Side-chain changes in a minibinder against a GTP-binding protein

The starting design is a 77-residue minibinder that lays its second and third helices, and the long loop between them, across a mostly helical face of a GTP-binding protein. All structures and outcomes here are computed predictions, not measurements.

Target sequence: MKVIIAGSRSIDWPSFIQMWDLLPKEIPKLFTEVVSGGATGPDSHGEIVAKHNGLGVKRFIPSWTTLGKKAGILRNVDMGEYADSAIVFWDGESRGSLHMFEYMKSKDKPAILLTKKGDKFDMEIIGEWK

Starting binder sequence: QTAKERLDALMGQFGGLAGPPKTAFEAYYKEFAGEEEEDADEPIKIEEFNEAELEKLIPLFEAFLKSQAFKAFLASQ

This is the structural model for those sequences.
Amino acid sequence: MKVIIAGSRSIDWPSFIQMWDLLPKEIPKLFTEVVSGGATGPDSHGEIVAKHNGLGVKRFIPSWTTLGKKAGILRNVDMGEYADSAIVFWDGESRGSLHMFEYMKSKDKPAILLTKKGDKFDMEIIGEWK
Amino acid sequence: QTAKERLDALMGQFGGLAGPPKTAFEAYYKEFAGEEEEDADEPIKIEEFNEAELEKLIPLFEAFLKSQAFKAFLASQ
């Protein structure tokens, strides 16, 4: 399963690990490749997890020089079409991170939204993870 | 059908909504534009996208039109 690991830049490494540990143990066993947008935060944290678990990494870097301000949103579409699933690490506020979750949901692909709000975590799991 | 014609049809489903398809698309872009860049006063317009690019965005736009974010946008008009 090719999985997007994305999220809010404000999710630091300690928080990312706490949220990662909330995942059902069977879900990470499905992964063959981590799909990264190349941003700081969960994108980069997911690449580290991929290396530690011997997974492939596929990066989708926005074509800023060619596409200008269209680059980010079009990169996100390309990522969602390539990947089989997504796990989004959300701070409850960032719009771009929520968009990736909503995109995968609209495509009927498996997606998880992990939300950190203060000391509280929430997890919404959609679709069949197999 | 062209991507622009499909977008027009989606907006027709909301009959009597405030704002034309361009306004709804601008709200979509503001809501979901990448977090890596902030252009506070430069909204991107639907005319800046070609047909192939619009084809990629239609599923996201359809999802946006069903979202609570869009309902909040309509309530603010």

From the binder's second helix, Y28 and Y29 rest on target I73, and F32 on target H99. From the third, L57 and L60 cover a nonpolar patch that includes target I73, L74, V77 and Y103. Binder E36, E53 and K56 form salt bridges with target R75, K70 and D78, respectively. Every change below is made in the binder.

The first trial is L60→V, and predicted binding stays about level. On the third helix, leucine touches target V77, H99 and Y103. The shorter valine gives up H99 but keeps V77 and Y103, which suggests that a smaller nonpolar side chain is enough. The starting design remains the best design so far.

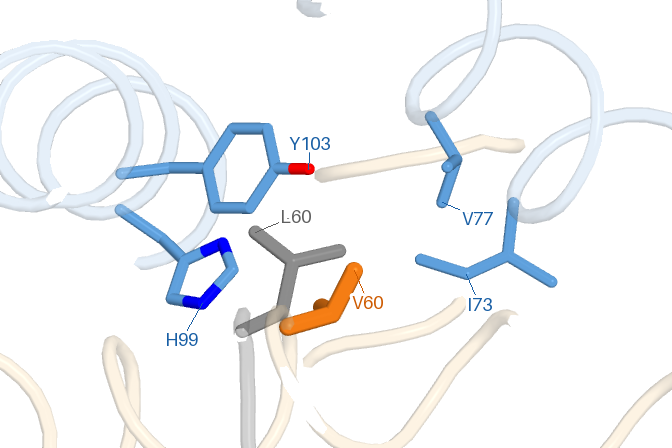
Binder L60→V beside target I73, V77, H99 and Y103, with the old side chain gray, the new one orange and the target's residues blue. In every panel, a dashed line is a polar contact in that particular model; the discussion ignores those that don't recur across predictions.

Against the best design so far, the E53→D variant loses on predicted affinity. Glutamate reaches from the third helix along target K70 and L74 and pairs with the lysine's charge. Aspartate keeps the charge but is one carbon shorter, so reach may matter, although the variant cannot be placed reliably enough to tell.

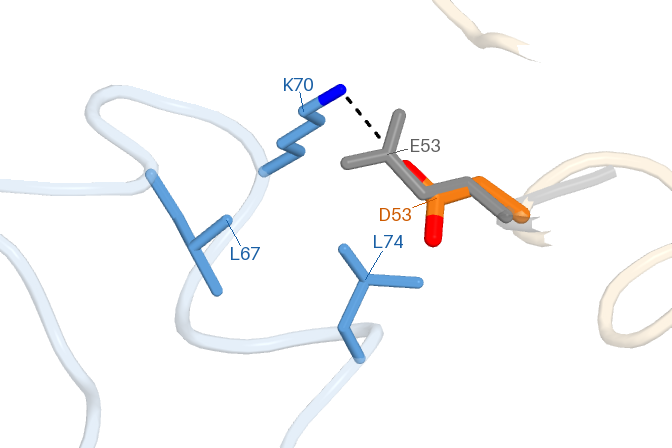
Binder E53→D near target L67, K70 and L74.

If you make L57→Q, modelled binding goes down. This third-helix leucine lies against target I73 and L74. The glutamine variant's placement is uncertain, but a polar amide plausibly suits that surface poorly, since it would shed water without finding hydrogen-bond partners.

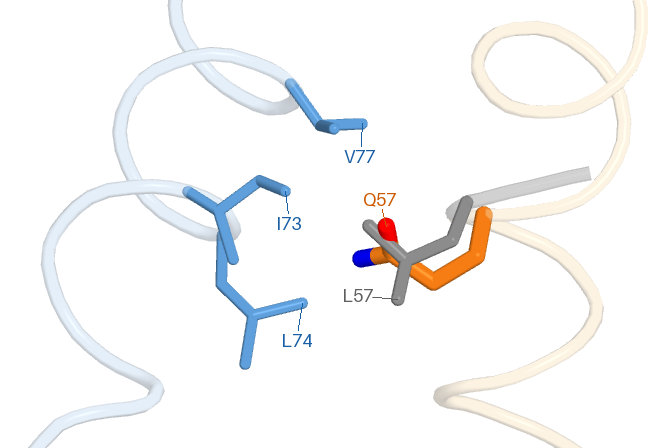
Binder L57→Q, laid onto the earlier design's pose, with target I73, L74 and V77.

Grafting E35→D onto the best design so far leaves its predicted grip about the same. This loop glutamate hydrogen-bonds to target S94, whereas aspartate bonds to target S97 and, through its backbone, to target R9. One polar arrangement seems to serve as well as the other, and E35 stays.

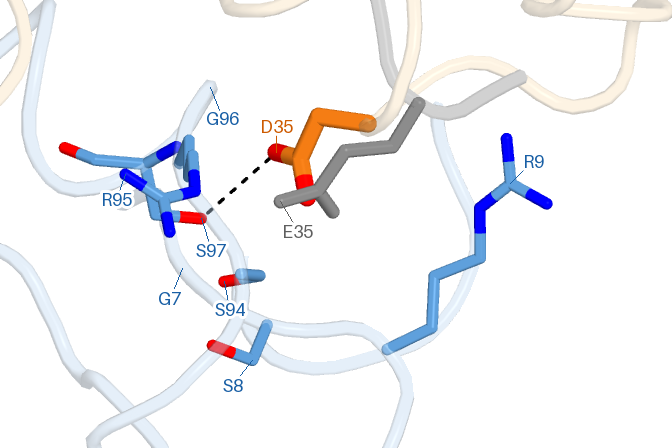
Binder E35→D among target residues including R9, S94 and S97.

The E31→F variant is expected to be about as able to bind. Both side chains lean from the second helix against target R95. Glutamate makes no salt bridge there, which may be why trading its charge for a ring matters little. The change is not kept.

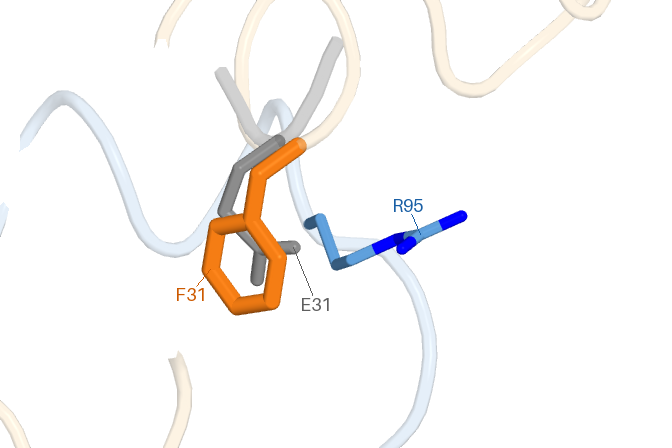
Binder E31→F beside target R95.

With A33→G, predicted binding rises. Alanine, in the second helix, has no consistent contact, while glycine grazes target W64, G72, I73, R75 and N76. Next door, binder F32 gains target I73 and M100 and a backbone hydrogen bond to target N76, though binder I44, L57 and L60 give up some contact. Glycine usually destabilizes a helix, but removing the methyl group may let this one settle closer to the target. G33 is carried forward.

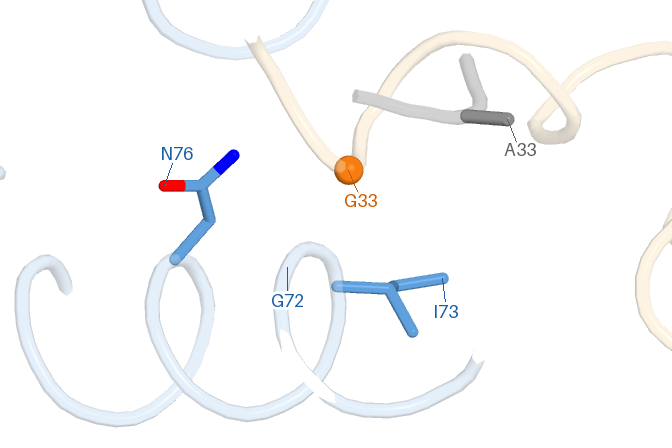
Binder A33→G with target G72, I73 and N76.

Against this new best design, L57→R loses heavily on predicted affinity. Leucine now rests on target I73, and the arginine variant yields no dependable pose. Taken with the glutamine result, this suggests that the site favors hydrocarbon over polar or charged groups.

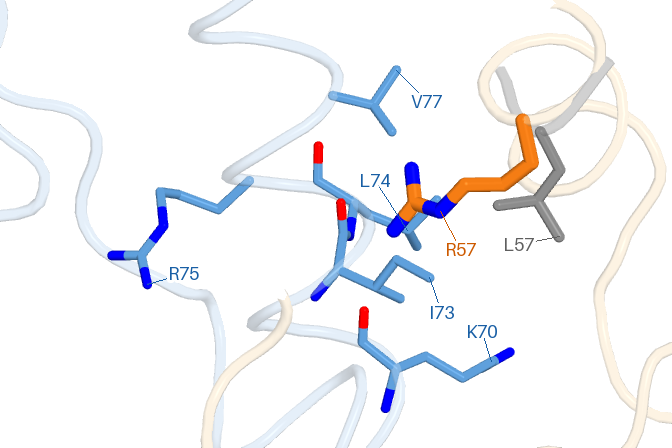
Binder L57→R, laid onto the earlier design's pose, with target K70, I73, L74, R75 and V77.

If you make L60→K, computed binding goes down sharply. Leucine here sits among target I73, V77 and Y103, and where lysine would lie is unclear. Since valine is tolerated in the starting design, the likely problem is a charge pressed into a nonpolar patch. L60 stays.

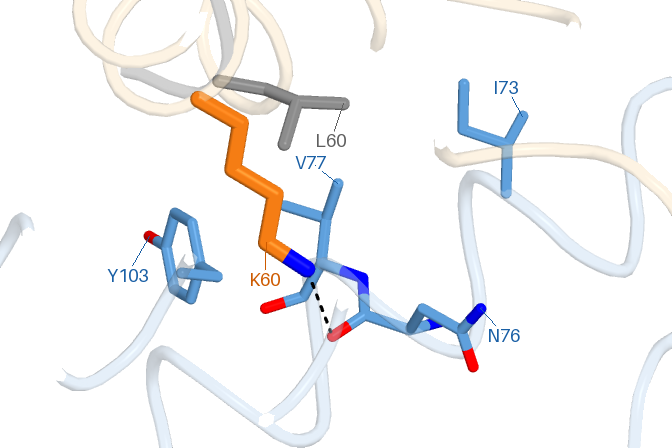
Binder L60→K with target I73, N76, V77 and Y103.

Grafting Y29→M onto the best design so far greatly improves its predicted grip. By this stage the second-helix tyrosine lies against target H99, whereas methionine only brushes target I73. Binder E31 gains a hydrogen bond to target H99, binder F32 reaches target V77, and the backbone of binder P43 bonds to target K69, while binder F49, L57 and L60 leave target I73. The benefit may be indirect, with removal of the bulky ring letting neighbors fit better. M29 is carried forward.

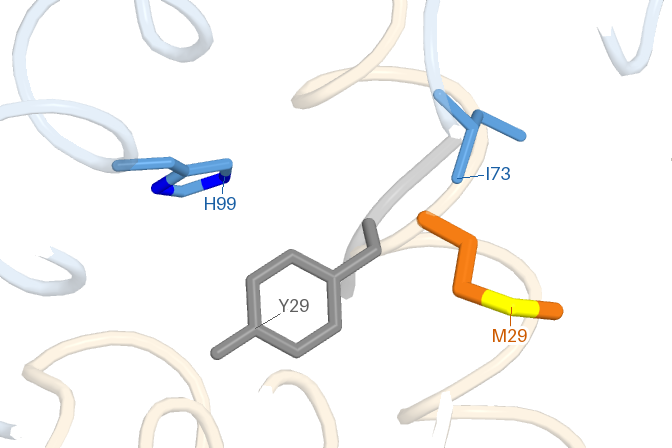
Binder Y29→M with target I73 and H99.

The K30→F variant is expected to be far less able to bind. The second-helix lysine only skims target I73, while phenylalanine lies against target R95 and hydrogen-bonds to it through the backbone. Elsewhere, binder F32 loses target V77, binder P43 its bond to target K69, and binder I44 its contact with target I73. The new contact may come at the price of a shifted interface, and K30 stays.

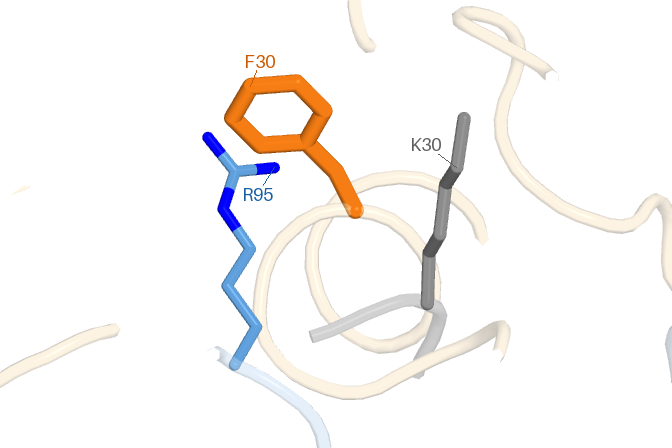
Binder K30→F beside target R95, with the old binder laid onto the new pose.

Given E37→D, predicted binding holds roughly level. The loop glutamate touches target W64, and the shorter aspartate finds no lasting partner, while binder E42 gains a salt bridge to target K69. The lost contact may be minor, or offset by that gain. E37 stays.

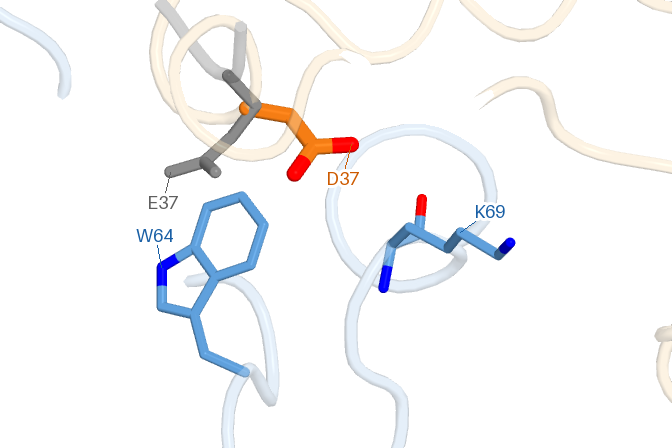
Binder E37→D near target W64 and K69.

The E37→M variant roughly ties with the best design so far on predicted affinity. Methionine keeps the contact with target W64 without the charge, and binder K56 eases away from target D78. Neither length nor charge appears decisive at position 37, and the change is set aside.

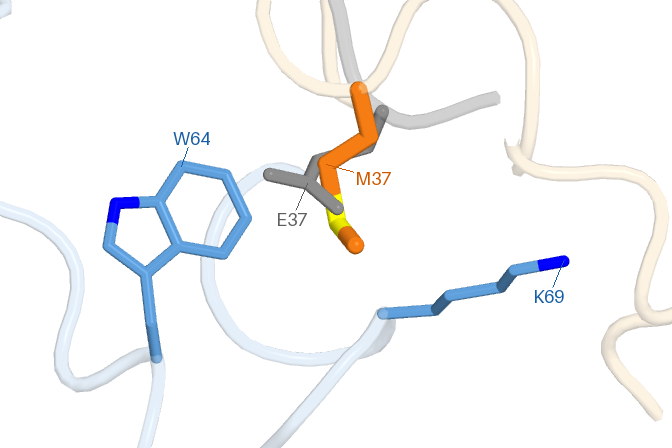
Binder E37→M near target W64 and K69.

If you make F49→I, modelled binding goes down. This loop phenylalanine covers target K70 and L74, but isoleucine hardly reaches K70. Binder P43 also loses its bond to target K69, and binder E35 comes near the like charge of target D91. A broad ring probably spans the lysine's hydrocarbon stem and the leucine better than a branched chain can.

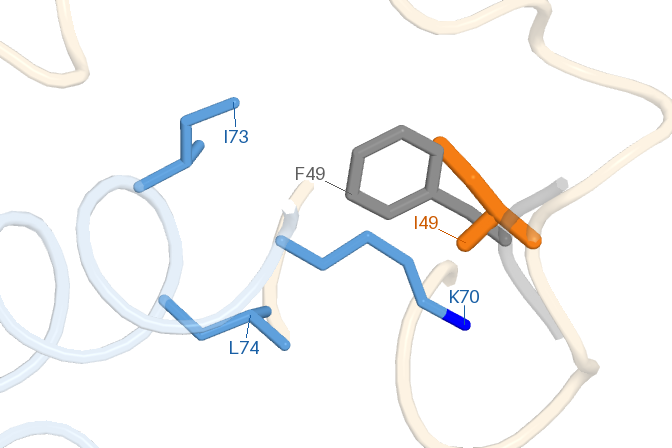
Binder F49→I with target K70, I73 and L74.

Putting F32→W into the best design so far leaves its predicted grip essentially unchanged. From the second helix, phenylalanine nestles among target I73, N76, V77, H99, M100 and Y103. Tryptophan keeps most of these, loses V77 and hydrogen-bonds to the backbone of target G96. With contacts also traded elsewhere, gains and losses seem to cancel, and F32 stays.

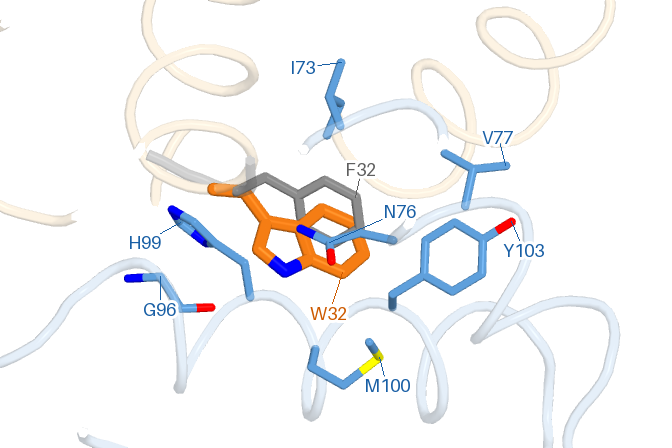
Binder F32→W among target I73, N76, V77, G96, H99, M100 and Y103.

The P21→V variant is expected to be better able to bind. Neither residue makes steady contact with the target. Binder E42 gains a salt bridge to target K69 and binder L60 leaves target V77, but that bridge also appears in variants that tie, so the contacts do not explain the result. Proline lacks a backbone amide hydrogen, and replacing it may steady the second helix. V21 is carried forward.

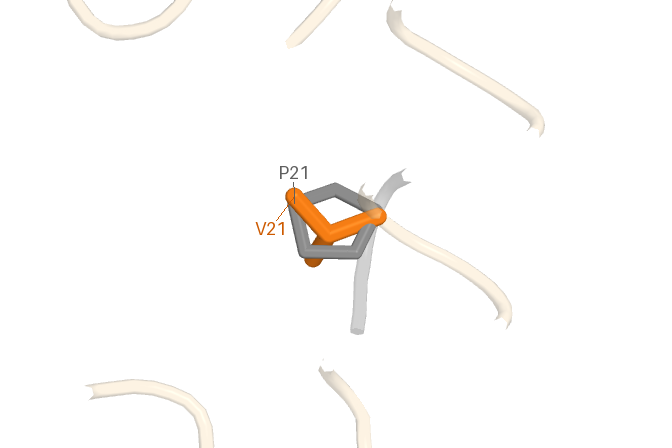
Binder P21→V, with no target residue close enough to be drawn.

With F49→S, predicted binding drops. The ring's contact with target K70 and L74 dwindles to a faint touch on K70, and neighboring binder E48 loses its backbone hydrogen bond to that lysine. Both nonpolar isoleucine and polar serine fall short, which points to the ring's size and shape. F49 stays.

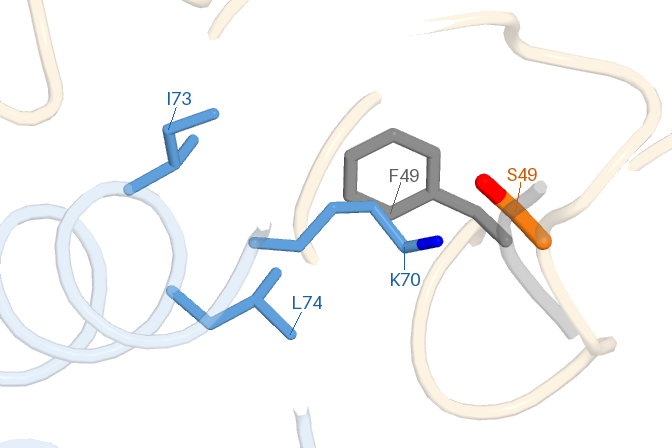
Binder F49→S with target K70, I73 and L74.

Against the best design so far, Q68→N about ties on predicted affinity. Either residue, in the fourth helix, hydrogen-bonds to target E102 through its backbone, so side-chain length presumably matters little. Q68 is retained.

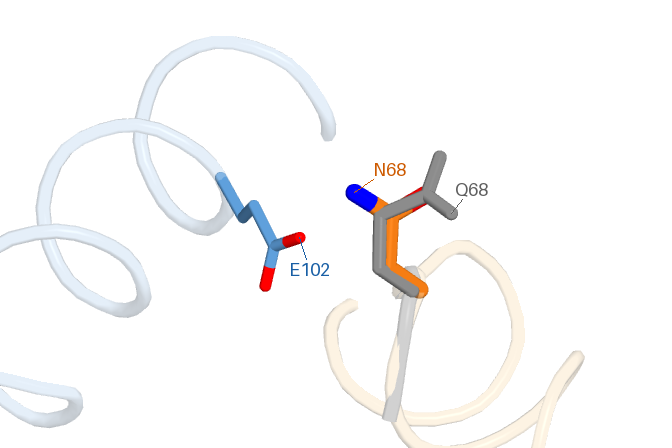
Binder Q68→N beside target E102.

If you make E36→D, computed binding stays about where it is. The loop glutamate rests on target W64 and forms a salt bridge with target R75, while aspartate instead makes a backbone hydrogen bond to target R9. The loop appears able to exchange one attachment for another. The change is not kept.

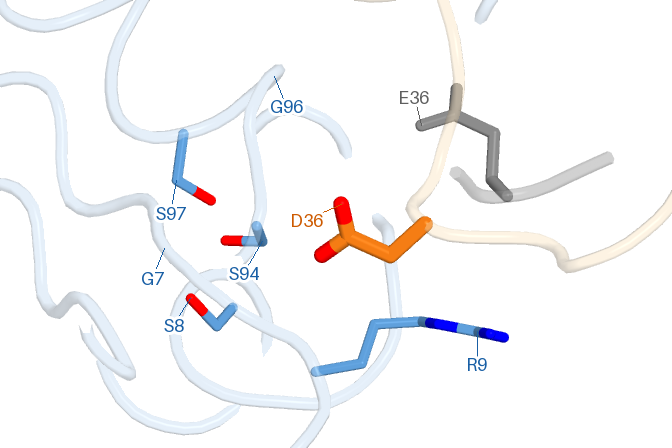
Binder E36→D near target residues including R9, S94 and S97, with the old binder laid onto the new pose.

The best design overall carries A33→G, Y29→M and P21→V. It is predicted to bind far better than the start, and its interface is modelled with confidence.

Final binder sequence: QTAKERLDALMGQFGGLAGPVKTAFEAYMKEFGGEEEEDADEPIKIEEFNEAELEKLIPLFEAFLKSQAFKAFLASQ

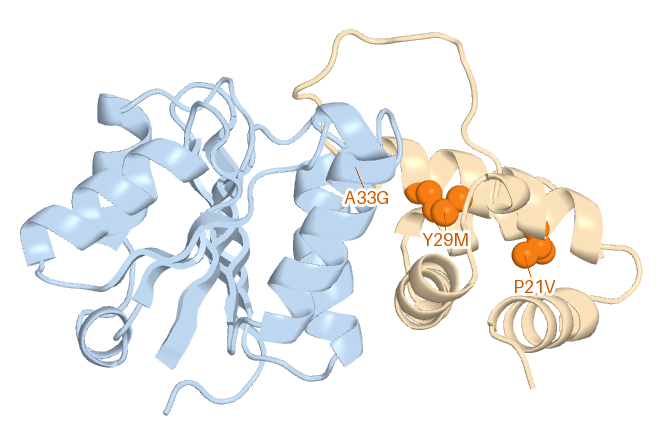
The whole final complex, with the target pale blue, the binder pale orange and the side chains that differ from the start as orange spheres.

For this target, the predictions favor nonpolar cover over the patch around its I73, L74, V77 and Y103. On the binder, that means an aromatic ring at 32, either phenylalanine or tryptophan, along with phenylalanine at 49, leucine at 57, and leucine or valine at 60. Position 57 deserves some caution, since its direct contact is absent from the final model. Beside the patch, binder position 53 does better with glutamate than aspartate, apparently to reach target K70.

The predictions also favor glycine at binder position 33, methionine over tyrosine at 29, and valine over proline at 21. These residues touch the target lightly or not at all, and probably help the rest of the binder sit well. Binder positions 31, 35, 36, 37 and 68 tolerate the changes tried. What the predictions disfavor is a polar or charged side chain at 57, lysine at 60, a smaller replacement for the ring at 49, and phenylalanine at 30, where a new contact accompanies a much poorer modelled fit.